# Shaping a minibinder against an extensin family protein

The binder covers a largely helical surface on an extensin family protein from Sphingomonadales. This surface combines a greasy stretch near the target's N terminus with a valine and tryptophan patch bordered by charged residues. Every structure and binding outcome here comes from prediction, with nothing measured.

Target sequence: MSYSRFILCFAFFILASCSGSSSDKRKTANHASKYVNTPVSSESFSQCLKTLNREGVHYQLAPERQFNNGCYIHQAVVISAAQIPITHLGPLQCHAAEALAFWVDDAVQKSAKVWLGSAVIKVETFGSYNCRTRNSQSGAKISEHAHANAVDIAAFDLANGRRITIKNDWHEGDHQTKDFLHAVFRAACRRFSGVISPDGDNYHQDHLHMDLGASHYCH

Starting binder, 89 residues: NRRRFERRFERKFERLLAEFQRLFGRPLDRELLELIAERLVRLAEEAIAAGSGGRRIRRTRRFLRDVFADQPELAGFVERLIAKLEEFR

Co-folded model of the target and the binder:
Amino acid sequence: MSYSRFILCFAFFILASCSGSSSDKRKTANHASKYVNTPVSSESFSQCLKTLNREGVHYQLAPERQFNNGCYIHQAVVISAAQIPITHLGPLQCHAAEALAFWVDDAVQKSAKVWLGSAVIKVETFGSYNCRTRNSQSGAKISEHAHANAVDIAAFDLANGRRITIKNDWHEGDHQTKDFLHAVFRAACRRFSGVISPDGDNYHQDHLHMDLGASHYCH
Amino acid sequence: NRRRFERRFERKFERLLAEFQRLFGRPLDRELLELIAERLVRLAEEAIAAGSGGRRIRRTRRFLRDVFADQPELAGFVERLIAKLEEFR
Repeated sequence: MSYSRFILCFAFFILASCSGSSSDKRKTANHASKYVNTPVSSESFSQCLKTLNREGVHYQLAPERQFNNGCYIHQAVVISAAQIPITHLGPLQCHAAEALAFWVDDAVQKSAKVWLGSAVIKVETFGSYNCRTRNSQSGAKISEHAHANAVDIAAFDLANGRRITIKNDWHEGDHQTKDFLHAVFRAACRRFSGVISPDGDNYHQDHLHMDLGASHYCH
Repeated sequence: NRRRFERRFERKFERLLAEFQRLFGRPLDRELLELIAERLVRLAEEAIAAGSGGRRIRRTRRFLRDVFADQPELAGFVERLIAKLEEFR
């Protein structure tokens, strides 16, 4: 037990570098620079759209919107598919859409291959833009969903005919299915600033919440 | 003690990664190699808990071979990593 848990914790800690370690000297020295370098500029937005186009992401531009209650949609897209369909998305800021597409096309597929021996053919979400406070609580901070800067991941359909859901499988899935879900969760924490799993609180029992807000958390 | 073991395992794994990156002529995907290592570490945990690790090792080796049958570089990495993990049994 202690030896096995020790190796597992060690492997996770050593192998799972927090963000951007693959060529640490490629870019600026600060590993958090990806979040700091996500500016709301027209050049940054234009470059993000070029990336989506180059990667074959299917999207439409979302209309610019600003509301008096602090909700807004700026520099956003509506994705229908990366390499595979991603369903029920609304507007999502381009950089969050980019992170989502890369997470789906790379991390999710690799995790499914290693743990489940199958490709993922569809990702289902509970949406992205929603003009509400966090957990819909009066007086709480405005949700990153209210800025089109968050997405809620609900389910994965596999090529082998299986459907995996956060609601049913995070706690009660078989061993390999739970390891798959935890792998995609950890991969989300490397790509998004805020990620909440069913282990994080009682409000996230049926999805993974992922956002590019200013706060950093991986629960 | 535990910290010395951690540092020793870290060095072994990093050396193995560097060896395979040199042999294949292109960099291997580090995130993918970490996933493979994690699955093999899970195997070691299951073998200890179950007390019948031979069958679990054969099953897991076969699974990963099949998954990476068309990528012989990764198949070679899997075999070398299994051998390293068997040293800790």

Each design adds mutations to the current lead, the best binder so far, beginning with the starting sequence.

## 1. What does E6I/E38T do?

E6I/E38T gives a poorer predicted binder. In the lead, binder E6 on helix 1 touches target F6, while E38 on helix 2 lies against target W115 and forms a salt bridge with R186. Threonine is short and less suited to helices, which may matter, but the variant's placement is too uncertain to tell.

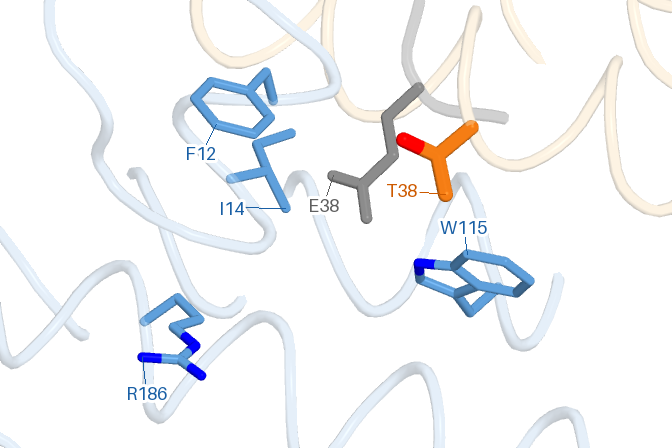
E38T near target W115 and R186, with the old side chain gray, the new one orange and target residues blue. Here and below, any dashes link polar atoms that lie close in one sampled model; the description keeps to bonds found in a majority of the models.

## 2. How does E38F/R39V fare?

E38F/R39V is a much poorer predicted binder, with no reliable placement. Binder R39 normally rests against target V114 and W115, beside E38. Both replacements are hydrophobic, so greasiness alone appears insufficient at this patch.

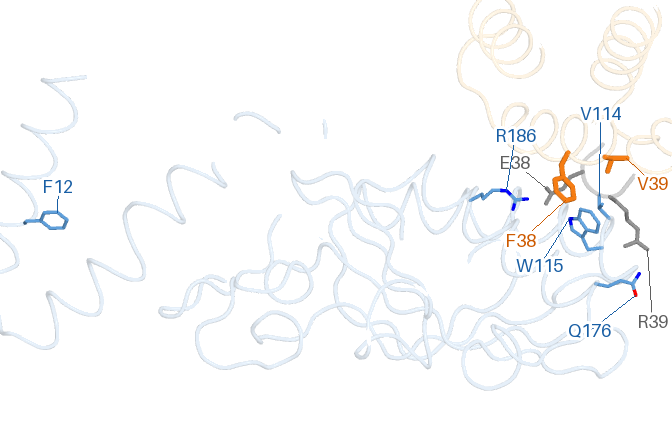
E38F/R39V near target V114, W115 and R186.

## 3. What comes of E6D/E38Q?

E6D/E38Q leaves predicted binding about level, and the lead stays. Binder D6 still meets target F6. Binder Q38 only grazes target W115 and loses the salt bridge to R186, suggesting that this bridge is dispensable.

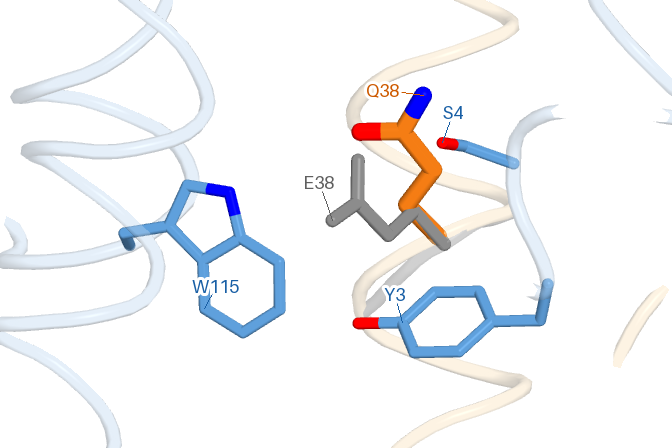
E38Q near target Y3, S4 and W115, with the old binder overlaid on the new pose.

## 4. Does E34Q/F88I matter?

E34Q/F88I makes a comparable predicted binder and is not kept. Binder Q34 retains the contact with target L15, and position 88 on helix 4 has no lasting contact either way. Binder E31 loses its salt bridge to target K110 without evident net cost.

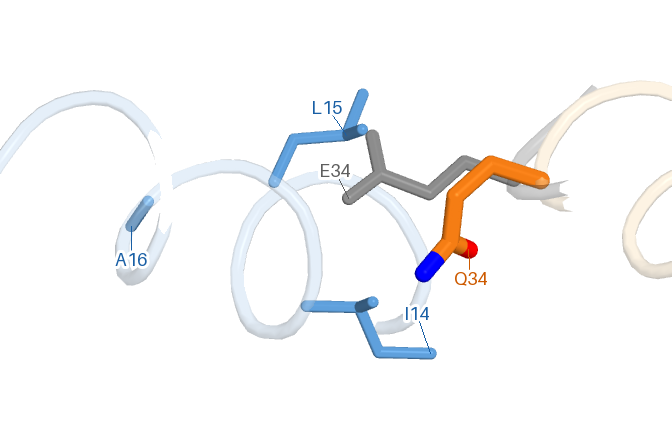
E34Q beside target I14, L15 and A16.

## 5. What happens with R39M/E46Q?

R39M/E46Q yields a far poorer predicted binder that cannot be placed with confidence. Methionine removes the positive charge beside target V114 and W115, while glutamine alters the binder's hydrogen-bond partner for target H175. Either could be responsible.

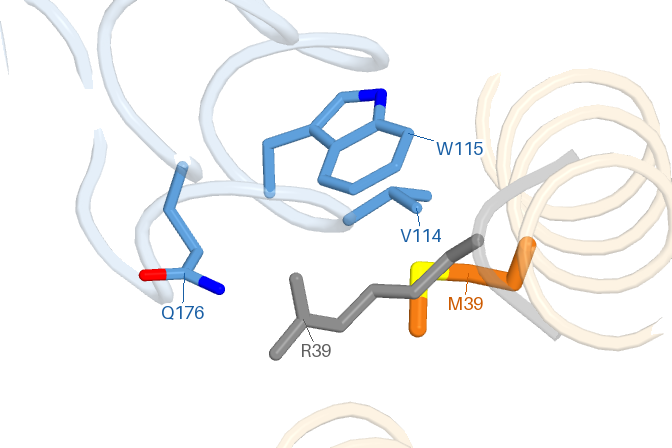
R39M near target V114, W115 and Q176, overlaid on the earlier pose.

## 6. How does F13A/A44M compare?

With F13A/A44M, predicted binding is essentially unchanged, so the lead stands. The binder shifts, bringing its A13 against target F13 and its M44 against target I7. Helix 3 loses contacts with target K113, L116 and G117, perhaps offsetting those gains.

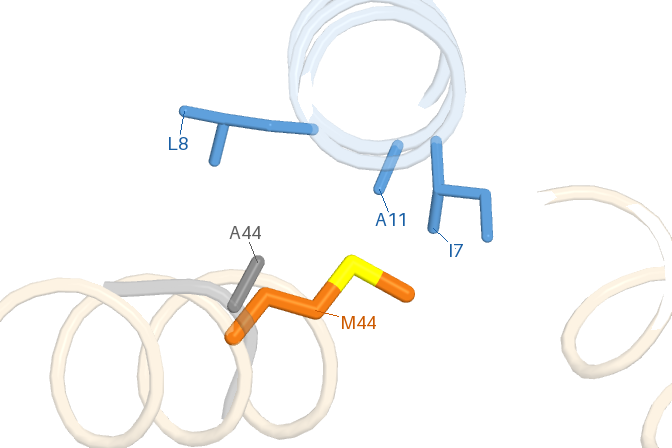
A44M near target I7, L8 and A11, with the old binder overlaid on the new pose.

## 7. What does L35H/F88A do?

L35H/F88A produces a much poorer predicted binder with no dependable pose. Binder L35 sits against target K110 and V114, where polar histidine may be a poor substitute. Position 88 lacks stable target contacts, making L35H the likelier cause, though it is not tested alone.

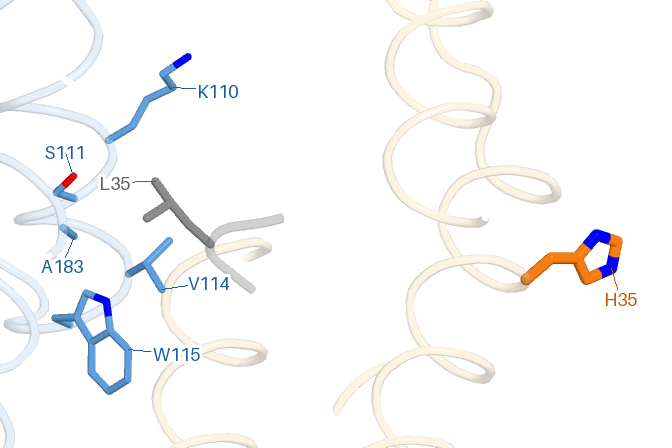
L35H near target K110, V114 and W115, overlaid on the earlier pose.

## 8. What follows from F13I/E38K?

A far poorer predicted binder results from F13I/E38K, and its position is unresolved. Lysine puts a positive charge where binder E38 pairs with target R186, so repulsion is plausible. Binder F13 has no persistent target contact in the lead, but replacing it could affect the fold.

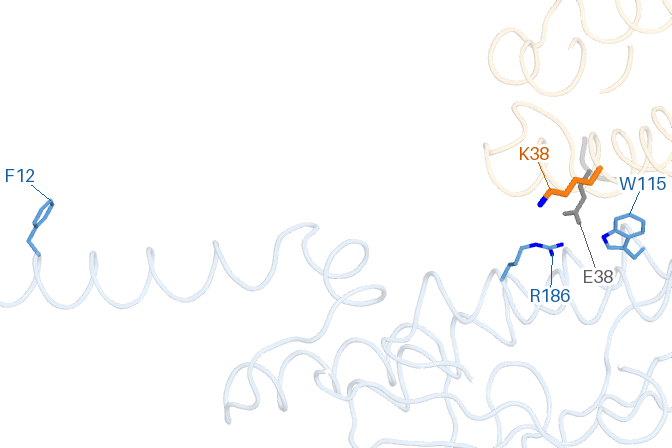
E38K near target F12, W115 and R186.

## 9. How does R39K/F88L fare?

R39K/F88L is neither a better nor a poorer predicted binder, and is set aside. Binder K39, long and positive like arginine, keeps the contacts with target V114 and W115, while L88 makes no regular contact. The pose shifts, trading some contacts elsewhere.

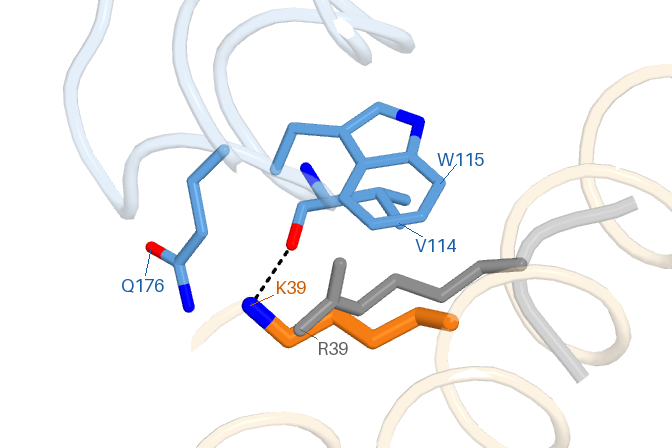
R39K beside target V114, W115 and Q176.

## 10. What comes of A37G/V67F?

A37G/V67F is a better predicted binder and becomes the current lead. On helix 3, binder V67 touches only target K113, whereas F67 also reaches V114 and makes a backbone hydrogen bond to K113. Binder G37 brushes target A11, and in the shifted pose binder V41 and A44 meet target A11 and I7, respectively. The ring may cover the patch more fully while glycine makes room, but their contributions cannot be separated.

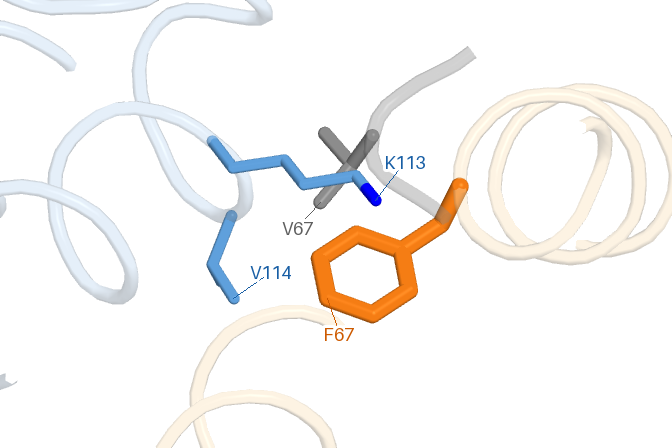
V67F beside target K113 and V114, with the old binder overlaid on the new pose.

## 11. Does R30N/L35Y matter?

R30N/L35Y makes a much poorer predicted binder, without a trustworthy pose. In the lead, binder R30 hydrogen-bonds to the backbone of target S17 and touches C18. Asparagine may fall short of them, and tyrosine may be too bulky for leucine's place against target K110 and V114.

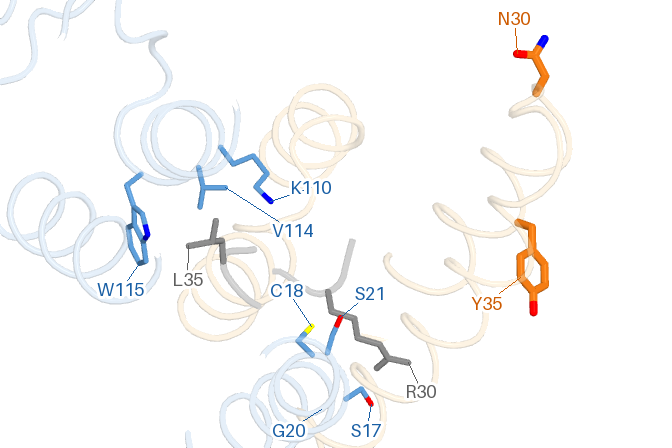
R30N/L35Y near target S17, C18, K110 and V114, overlaid on the earlier pose.

## 12. How does E31I/F67Q compare?

E31I/F67Q is a far poorer predicted binder whose placement is uncertain. Isoleucine cannot reproduce the salt bridges from binder E31 to target K110, R190 and R191. Glutamine removes the ring covering target K113 and V114, so both mutations plausibly contribute.

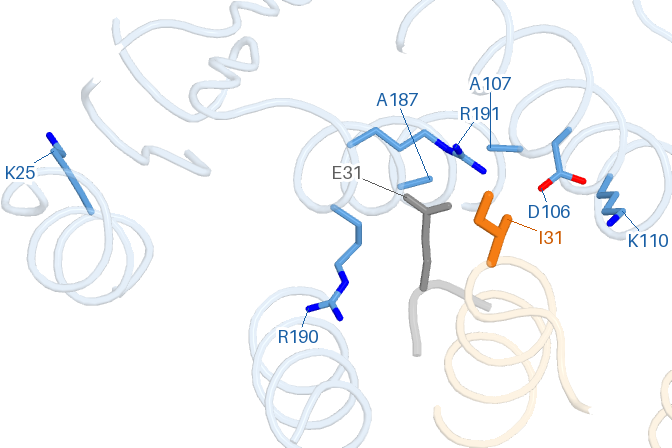
E31I near target D106, K110, R190 and R191.

## 13. What happens with R55L/A83R?

R55L/A83R gives a better predicted binder, which takes over as the current lead. Neither position, on helices 3 and 4 respectively, holds a target contact before or after, so direct contacts do not explain the gain. The effect may be indirect: the pose shifts, bringing binder L17 against target F13 and I14, and binder L28 against target C18.

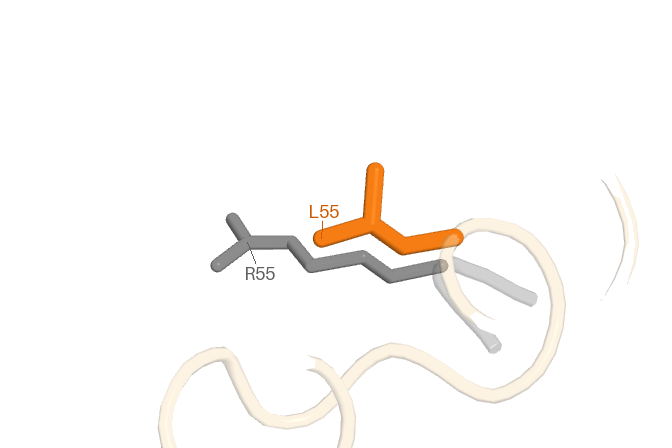
R55L, with no target residue close enough to draw.

## 14. What does R39M/F67L do?

R39M/F67L leaves a much poorer predicted binder with no convincing pose. In the lead, binder R39 lies against target V114 and W115 and hydrogen-bonds to the V114 backbone. Methionine's side chain cannot donate that bond, and leucine offers less surface than binder F67. Either loss may loosen the fit.

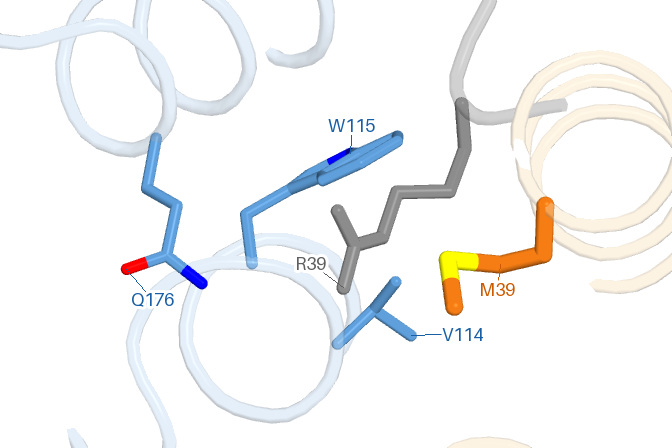
R39M beside target V114, W115 and Q176.

## 15. What follows from R39K/R56F?

R39K/R56F is a much better predicted binder and becomes the current lead. Binder K39 stays against target V114 and W115 without arginine's hydrogen bond, and position 56 on helix 3 still has no consistent contact. As the pose shifts, helix 1 exchanges contacts: binder E10 gains a salt bridge to target R5, and binder E10 and F13 meet target F6. R39K brings no gain in design 9, so the benefit may depend on R56F or on the mutations kept since.

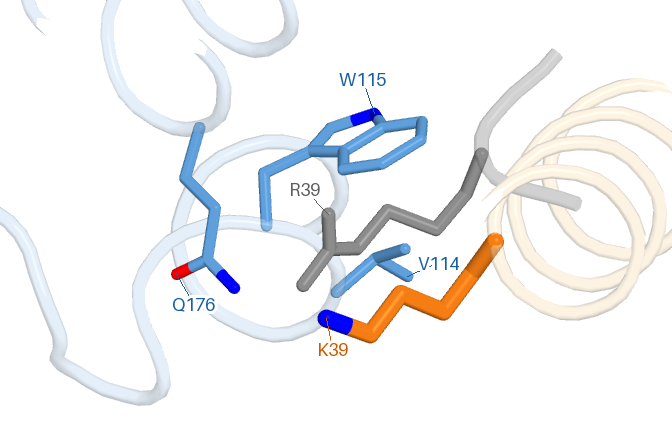
R39K near target V114, W115 and Q176.

## 16. How does L35H/E38V fare?

With L35H/E38V, the design is a far poorer predicted binder and cannot be reliably positioned. Histidine again replaces the leucine facing target K110 and V114. Short, branched valine probably cannot match the reach of binder E38, which contacts target F10, W115 and R186 in the lead.

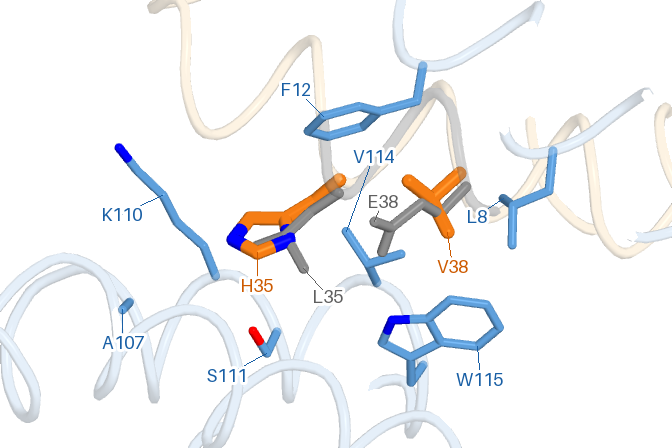
L35H/E38V near target K110, V114 and W115.

## 17. What comes of E31D/I36V?

E31D/I36V is a much poorer predicted binder, although each side chain loses just one carbon. Binder D31 keeps the salt bridges to target R190 and R191, loses the one to K110, and remains near the like-charged target D106. Binder V36, like I36, only skims target V114. In the shifted pose, binder E10 parts from target R5 and binder F63 from target V114. Design 4 tolerates losing the K110 bridge, so this wider rearrangement may matter more.

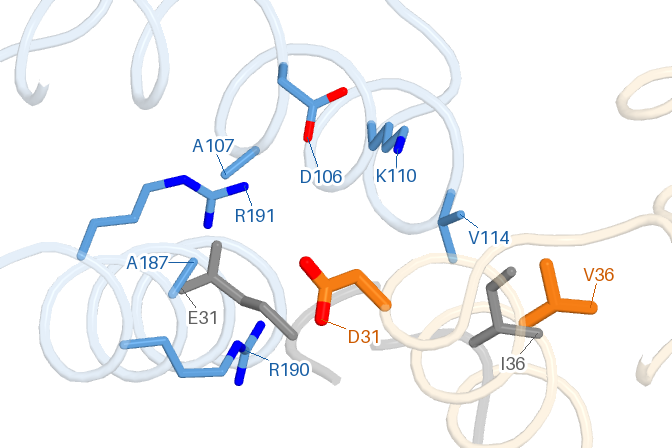
E31D/I36V near target K110, V114, R190 and R191.

## Which design comes out ahead?

Design 15 is the best overall and a far better predicted binder than the start. It carries A37G/R39K/R55L/R56F/V67F/A83R.

Final sequence: NRRRFERRFERKFERLLAEFQRLFGRPLDRELLELIGEKLVRLAEEAIAAGSGGLFIRRTRRFLRDFFADQPELAGFVERLIRKLEEFR

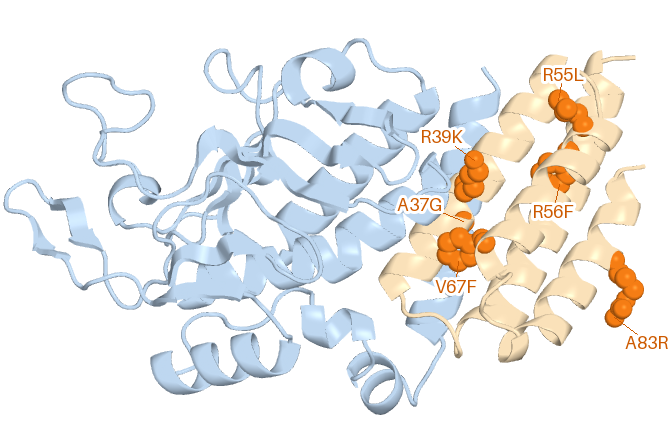
The final complex, with the target pale blue, the binder pale orange and side chains that differ from the start as orange spheres.

## What does this target want from a binder?

The predictions favor an interface centered on binder helix 2. Glutamate at 31 reaches target K110, R190 and R191, and leucine at 35 fits against target K110 and V114. Beside target W115, the preference is for a long polar residue at binder position 38 (glutamate, with glutamine tolerated) and a long positive one at 39 (lysine or arginine).

Around this core, the favored models cover target K113 and V114 with binder F67. They also lay hydrophobic binder residues F9, F13, L17 and V41 along the aromatic stretch formed by target F6, F10 and F13. Positions away from the interface deserve attention too, since changing them can shift the modelled pose.

The predictions argue against histidine or tyrosine at binder position 35, a beta-branched, aromatic or positive residue at 38, an uncharged residue at 39, a shorter or nonpolar residue at 31, and losing the ring at 67. Because every mutation is tried with a partner, each of these preferences remains an inference.